Mutating a minibinder against SwrAA

The target was the swarming motility protein SwrAA from Bacillaceae.

Target sequence: MKKSSYQKEQVYQGLLSELSEKHTEAQSYASFNKWIRLFCMYLANYTSIKEIDQIDKACVQEYFSYLINNHKRLSLSLTDIKKSMQMIEDLLQIEVDSSLSDFSLSNMSLWNNLK

Starting binder sequence: DEFMKELSEFLSSLSSEELLEMGDEFLKDLFDFIIKYAKEGDKENANELVNMYYILSDRVKKAKQ

In silico complex, binder last:
Amino acid sequence: MKKSSYQKEQVYQGLLSELSEKHTEAQSYASFNKWIRLFCMYLANYTSIKEIDQIDKACVQEYFSYLINNHKRLSLSLTDIKKSMQMIEDLLQIEVDSSLSDFSLSNMSLWNNLK
Amino acid sequence: DEFMKELSEFLSSLSSEELLEMGDEFLKDLFDFIIKYAKEGDKENANELVNMYYILSDRVKKAKQ
């Protein structure tokens, strides 16, 4: 069932509040806000997820694919992509498949997608 | 051959910030590639990778200054 604009905003704000509470004080606050807001916007607008405990490995992998496939439209640098993905994995304690999270030159499939 | 072109183009596109963050890791990867290609007897590509290694190493050093 499709969410209304009001429902999407309520989901966005709820997810943002819950995920912000998991943030440790030691992390870069500015970087956290930029990446977490993008993630919450994605979840609220493109998924059926409404609560933090519904976020699983498959969801995170789809989000990483979204970042890779849309990085030019979103004006994301290689550093932005790497930091955002690392932050999401750390925040949620979820490890995605190496094809999406291995930033070594052995994974040229990832780098080819980002050019 | 296509891999080598793509690798060289990608490495040449790296900014100073990207070199500072990822450069040492990429140098380690290039070293592993050099060893792999040398063991396989592919001298031409191994030598190309050595050239990439030294160019990247110098760029990473300069970025750290």

All structures and binding effects described here were computed, not measured.

The first variant changed binder glutamate 6 to leucine, and the predicted effect was weaker binding than the starting design, which remained the incumbent, or best design so far. Glu6, on helix 1, had made a hydrogen bond to target Asn112. A leucine side chain cannot do that, but the variant could not be placed reliably on the target, so the cause was uncertain.

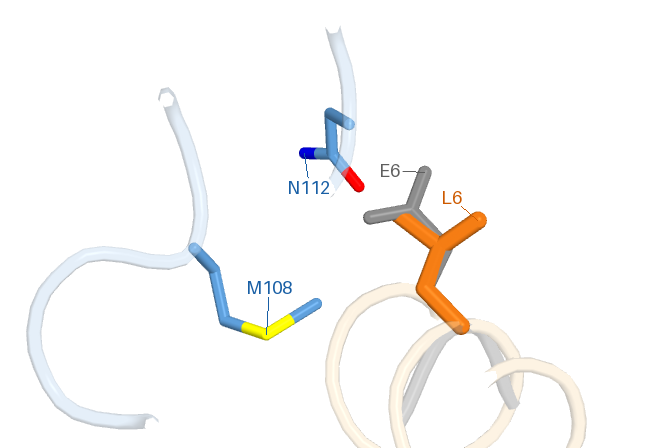
Glutamate 6 (gray) to leucine (orange), overlaid on the incumbent's pose, with target Met108 and Asn112 (blue). Throughout, dashed lines are the polar contacts of just the one model drawn; the discussion ignores those that don't recur across predictions.

When aspartate 29 was mutated to histidine, the prediction was impaired binding. Asp29, on helix 2, had rested against target Ser104 and Leu105 and hydrogen-bonded to the Leu105 backbone. No dependable complex emerged with histidine, whose ring may have suited that backbone less well than a compact carboxylate.

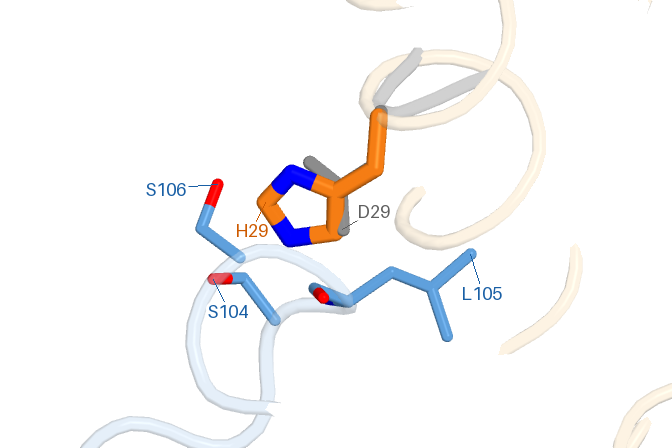
Aspartate 29 to histidine, overlaid on the incumbent's pose, with target Ser104, Leu105 and Ser106.

Computation for glutamate 21 to alanine gave weaker binding. Glu21, on helix 2, had lain against target Thr79 and Lys83. Alanine removed both reach and negative charge, either of which could have mattered, and the binder's placement became uncertain.

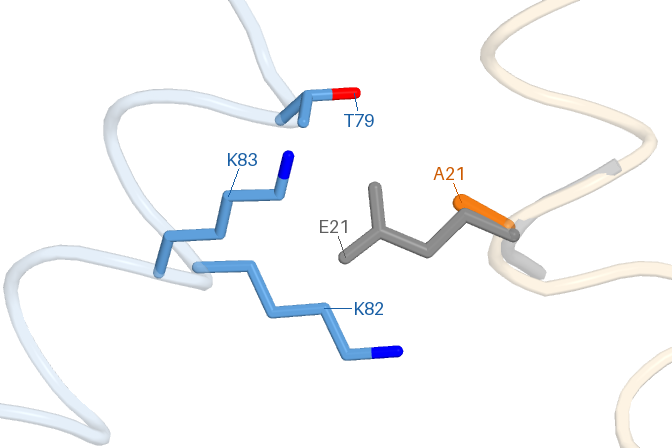
Glutamate 21 to alanine, overlaid on the incumbent's pose, with target Thr79, Lys82 and Lys83.

For leucine 7 to isoleucine, the predicted consequence for complex formation was little difference. This helix 1 residue traded contact with target Leu105 for contact with Met108, one hydrophobic partner apparently standing in for another. The mutation was not kept.

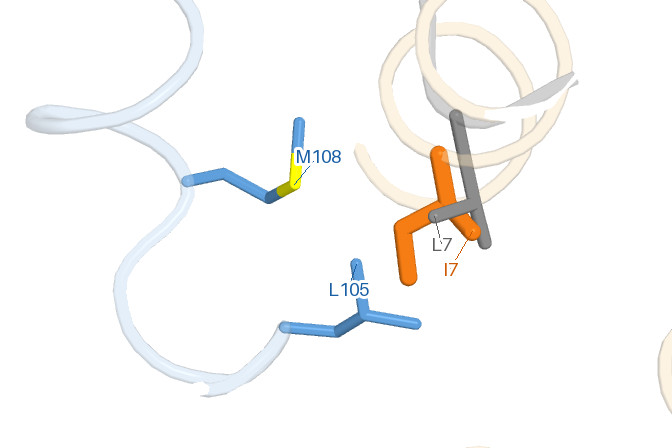
Leucine 7 to isoleucine, with target Leu105 and Met108.

The modelled effect of glutamate 6 to serine, judged against the incumbent, was neutral. Serine only grazed target Met108 and Asn112, and binder Phe10 lost contact with target Leu78. The hydrogen bond to Asn112 therefore looked dispensable, suggesting that leucine had suffered from its branched, greasy bulk instead. Glu6 stayed.

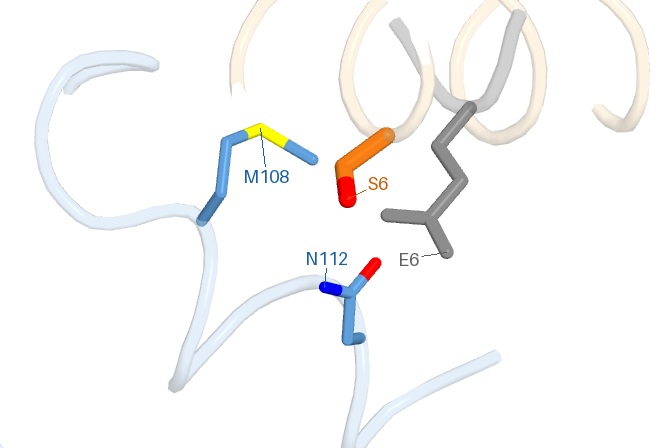
Glutamate 6 to serine, with target Met108 and Asn112.

With glutamate 17 mutated to tyrosine, the computed verdict was impairment. Glu17, on helix 2, had only brushed target Thr79, and the variant gave no trustworthy bound structure. The contacts did not explain this result.

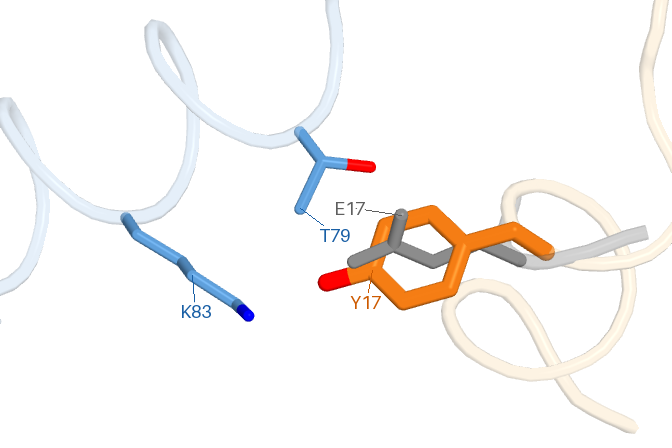
Glutamate 17 to tyrosine, overlaid on the incumbent's pose, with target Thr79 and Lys83.

Phenylalanine 26 to valine was computed to weaken binding. The Phe26 ring, on helix 2, had packed against target Leu105 and Trp111. Valine is hydrophobic too, but was probably too short to fill that space, and the binder found no well-defined position.

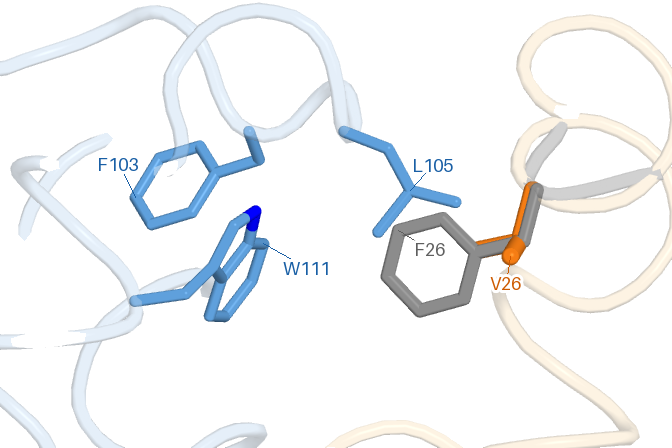
Phenylalanine 26 to valine, overlaid on the incumbent's pose, with target Phe103, Leu105 and Trp111.

Phenylalanine 10 to isoleucine made little predicted difference to complex formation. Phe10, on helix 1, had touched target Leu78, Leu105, Trp111 and Lys115, whereas isoleucine touched Met108 and Trp111. Elsewhere, binder Glu21 reached target Leu78 and replaced binder Glu25 in a salt bridge to target Lys82. Binder Met22 met target Phe103, and binder Glu6 lost its hydrogen bond. These shifts may have cancelled out, and Phe10 was retained.

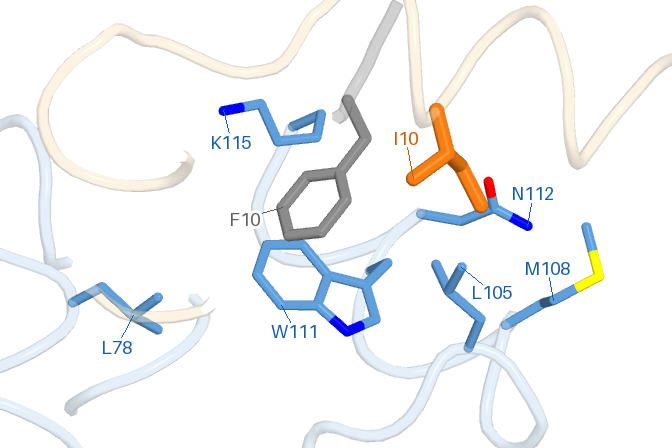
Phenylalanine 10 to isoleucine, with target Leu78, Leu105, Met108, Trp111, Asn112 and Lys115.

The effect of phenylalanine 10 to tryptophan on predicted binding was a reduction. The variant had no reliable docking arrangement. Its larger double ring may not have fitted where phenylalanine had nestled among target Leu78, Leu105 and Trp111.

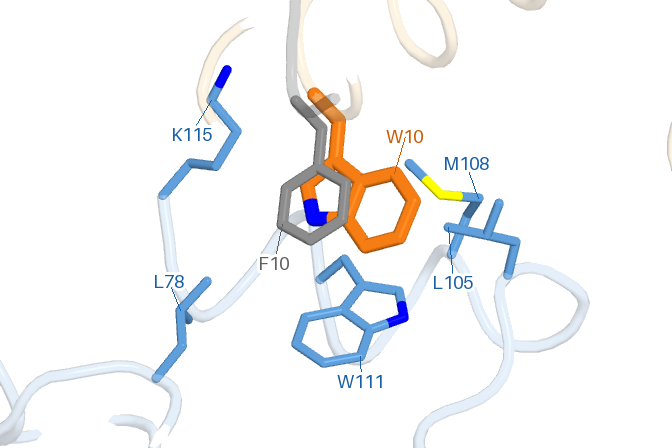
Phenylalanine 10 to tryptophan, overlaid on the incumbent's pose, with target Leu78, Leu105, Met108, Trp111 and Lys115.

When phenylalanine 26 was changed to serine, binding was predicted to suffer. Small, polar serine offered little to replace the ring against target Leu105 and Trp111, and the complex was poorly defined. Together with valine, this suggested that the position needed a large side chain.

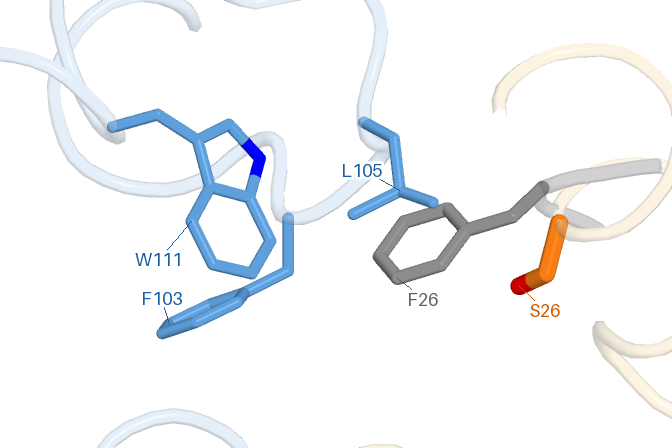
Phenylalanine 26 to serine, with target Phe103, Leu105 and Trp111.

For glutamate 21 to glutamine, the computed result was weaker binding. Glutamine kept the length that had let glutamate reach target Thr79 and Lys83, yet no convincing pose emerged. Since alanine and glutamine both removed the negative charge, attraction to target Lys82 and Lys83 was the likely missing ingredient.

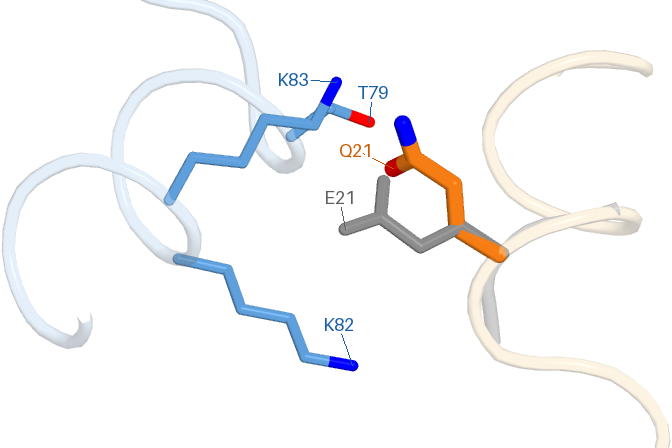
Glutamate 21 to glutamine, overlaid on the incumbent's pose, with target Thr79, Lys82 and Lys83.

For phenylalanine 26 to tyrosine, the predicted consequence for complex formation was a large gain, and this variant became the incumbent. Where phenylalanine had touched target Leu105 and Trp111, tyrosine lay against Ser104 and Leu105 and hydrogen-bonded to the backbone of Phe103. Loops often leave backbone groups free for pairing, so the added hydroxyl plausibly anchored this target loop while the ring preserved the packing.

Other contacts shifted too. Binder Phe3 gained target Trp111, binder Glu6 gained target Met108 and Trp111 but lost its hydrogen bond to Asn112, and binder Asp29 no longer pressed on target Ser104.

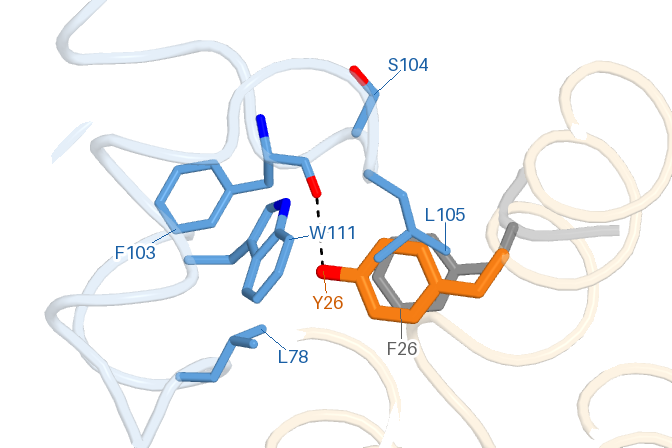
Phenylalanine 26 to tyrosine, with target Leu78, Phe103, Ser104, Leu105 and Trp111.

Judged against the Tyr26 incumbent, the effect of leucine 7 to phenylalanine was a large reduction in predicted binding. Leu7 had sat against target Leu105 and Trp111, while the variant could not be positioned with confidence. As the equally sized isoleucine had been tolerated earlier, crowding by the ring was a reasonable explanation.

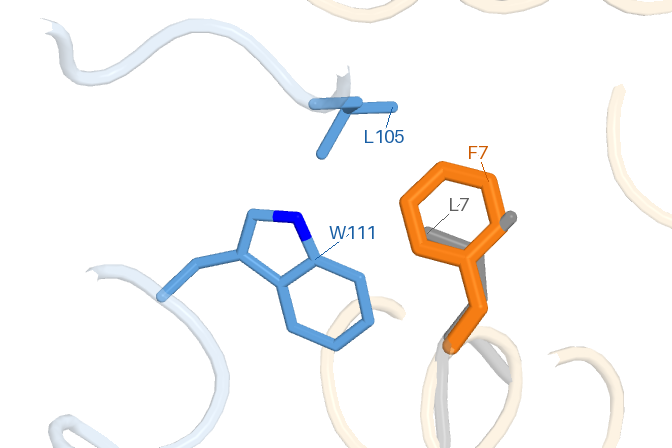
Leucine 7 to phenylalanine, overlaid on the incumbent's pose, with target Leu105 and Trp111.

With glutamate 6 mutated to histidine, the computed verdict was severe impairment. In this incumbent, Glu6 had lain along target Met108, Trp111 and Asn112 and formed a salt bridge with Lys115. Histidine yielded no reliable complex. Losing the charge may have hurt, although the earlier tolerance of serine suggested that the bulky ring also played a part.

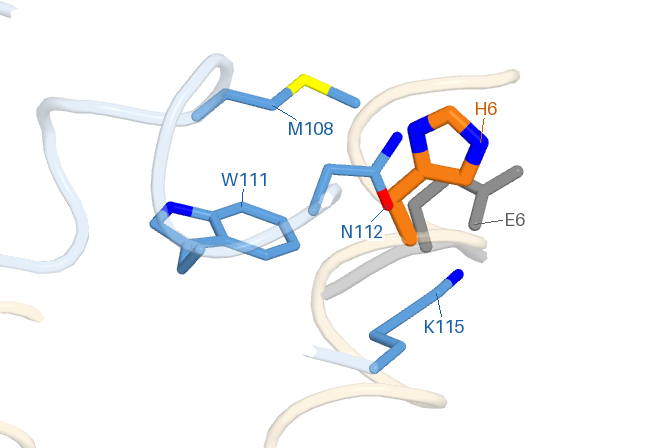
Glutamate 6 to histidine, overlaid on the incumbent's pose, with target Met108, Trp111, Asn112 and Lys115.

Phenylalanine 10 to tryptophan, now alongside Tyr26, was computed to give much weaker binding. Phe10 had still contacted target Leu78, Leu105, Trp111 and Lys115, and tryptophan again left the placement unresolved, consistent with a site of limited room.

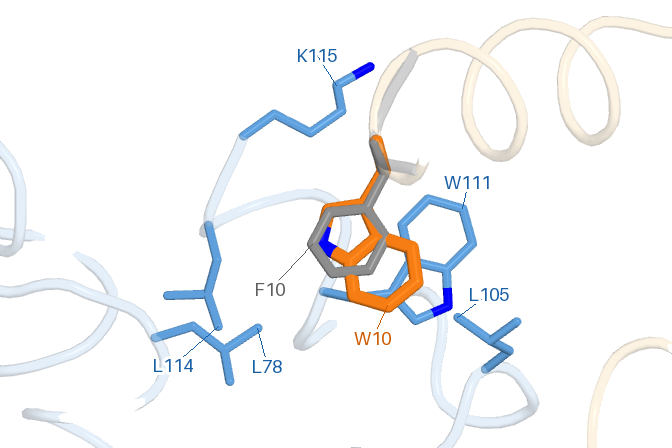
Phenylalanine 10 to tryptophan, overlaid on the incumbent's pose, with target Leu78, Leu105, Trp111, Leu114 and Lys115.

Phenylalanine 10 to alanine brought a large predicted loss in complex formation. Alanine kept no lasting contact with the target, and the binder adopted a different pose. A methyl group apparently could not supply the hydrophobic surface that phenylalanine or isoleucine had offered.

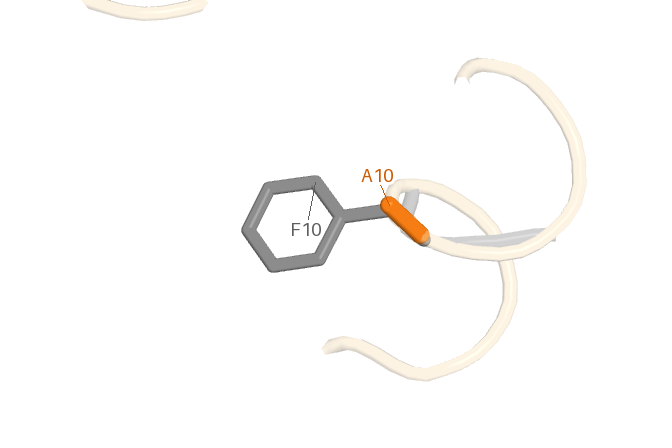
Phenylalanine 10 to alanine, with the incumbent overlaid on the variant's pose and no target residue near enough to draw.

The predicted effect of glutamate 18 to aspartate was an improvement in binding, and the mutation was kept. Glu18, on helix 2, had packed against target Leu78 and hydrogen-bonded to its backbone. Aspartate retained the packing but bonded instead to both the backbone and side chain of target Thr79. Being one carbon shorter probably placed its carboxylate better at the start of this target helix, where backbone amides lack their usual partners.

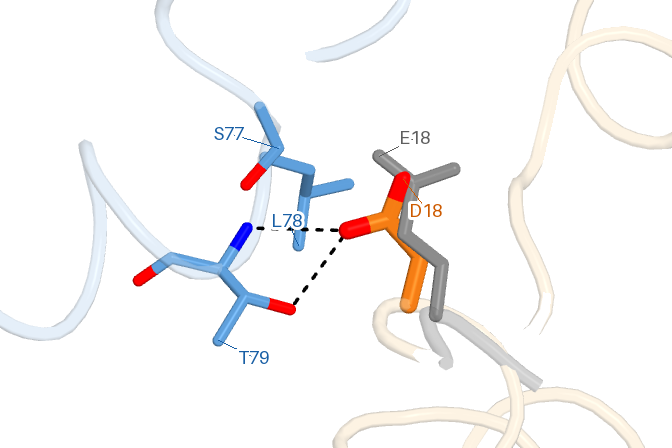
Glutamate 18 to aspartate, with target Ser77, Leu78 and Thr79.

The best design overall carried phenylalanine 26 to tyrosine and glutamate 18 to aspartate. Its interface was modelled with confidence, and it was predicted to bind far better than the starting design.

Final binder sequence: DEFMKELSEFLSSLSSEDLLEMGDEYLKDLFDFIIKYAKEGDKENANELVNMYYILSDRVKKAKQ

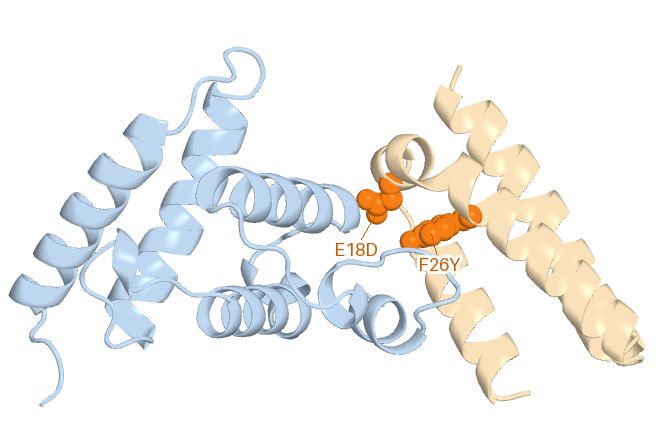
The final complex, with the target in pale blue, the binder in pale orange, and binder Asp18 and Tyr26 as orange spheres.

The predictions favored a binder that covered target Leu78, Leu105 and Trp111 with closely fitting hydrophobic side chains. Binder Leu7, Phe10, Leu11, Tyr26, Leu30 and Phe33 surrounded target Leu105, while binder Phe3 covered target Met108 and Trp111, and binder Met22 met target Leu78, Lys82 and Phe103. Position 7 suited leucine and position 10 phenylalanine, with isoleucine tolerated at either in the starting design. Position 26 did best with an aromatic ring whose hydroxyl could reach the target backbone.

Around that core, the predictions favored acidic binder residues: Asp18 for hydrogen bonds to target Thr79, Glu21 for a salt bridge to target Lys82, and Asp29 for the backbone of target Leu105. Binder Glu6 and Glu9 paired with target Lys115, though serine had sufficed at position 6 early on. The predictions disfavored leucine or histidine at 6, phenylalanine at 7, tryptophan or alanine at 10, tyrosine at 17, loss of the charge at 21, small side chains at 26, and histidine at 29.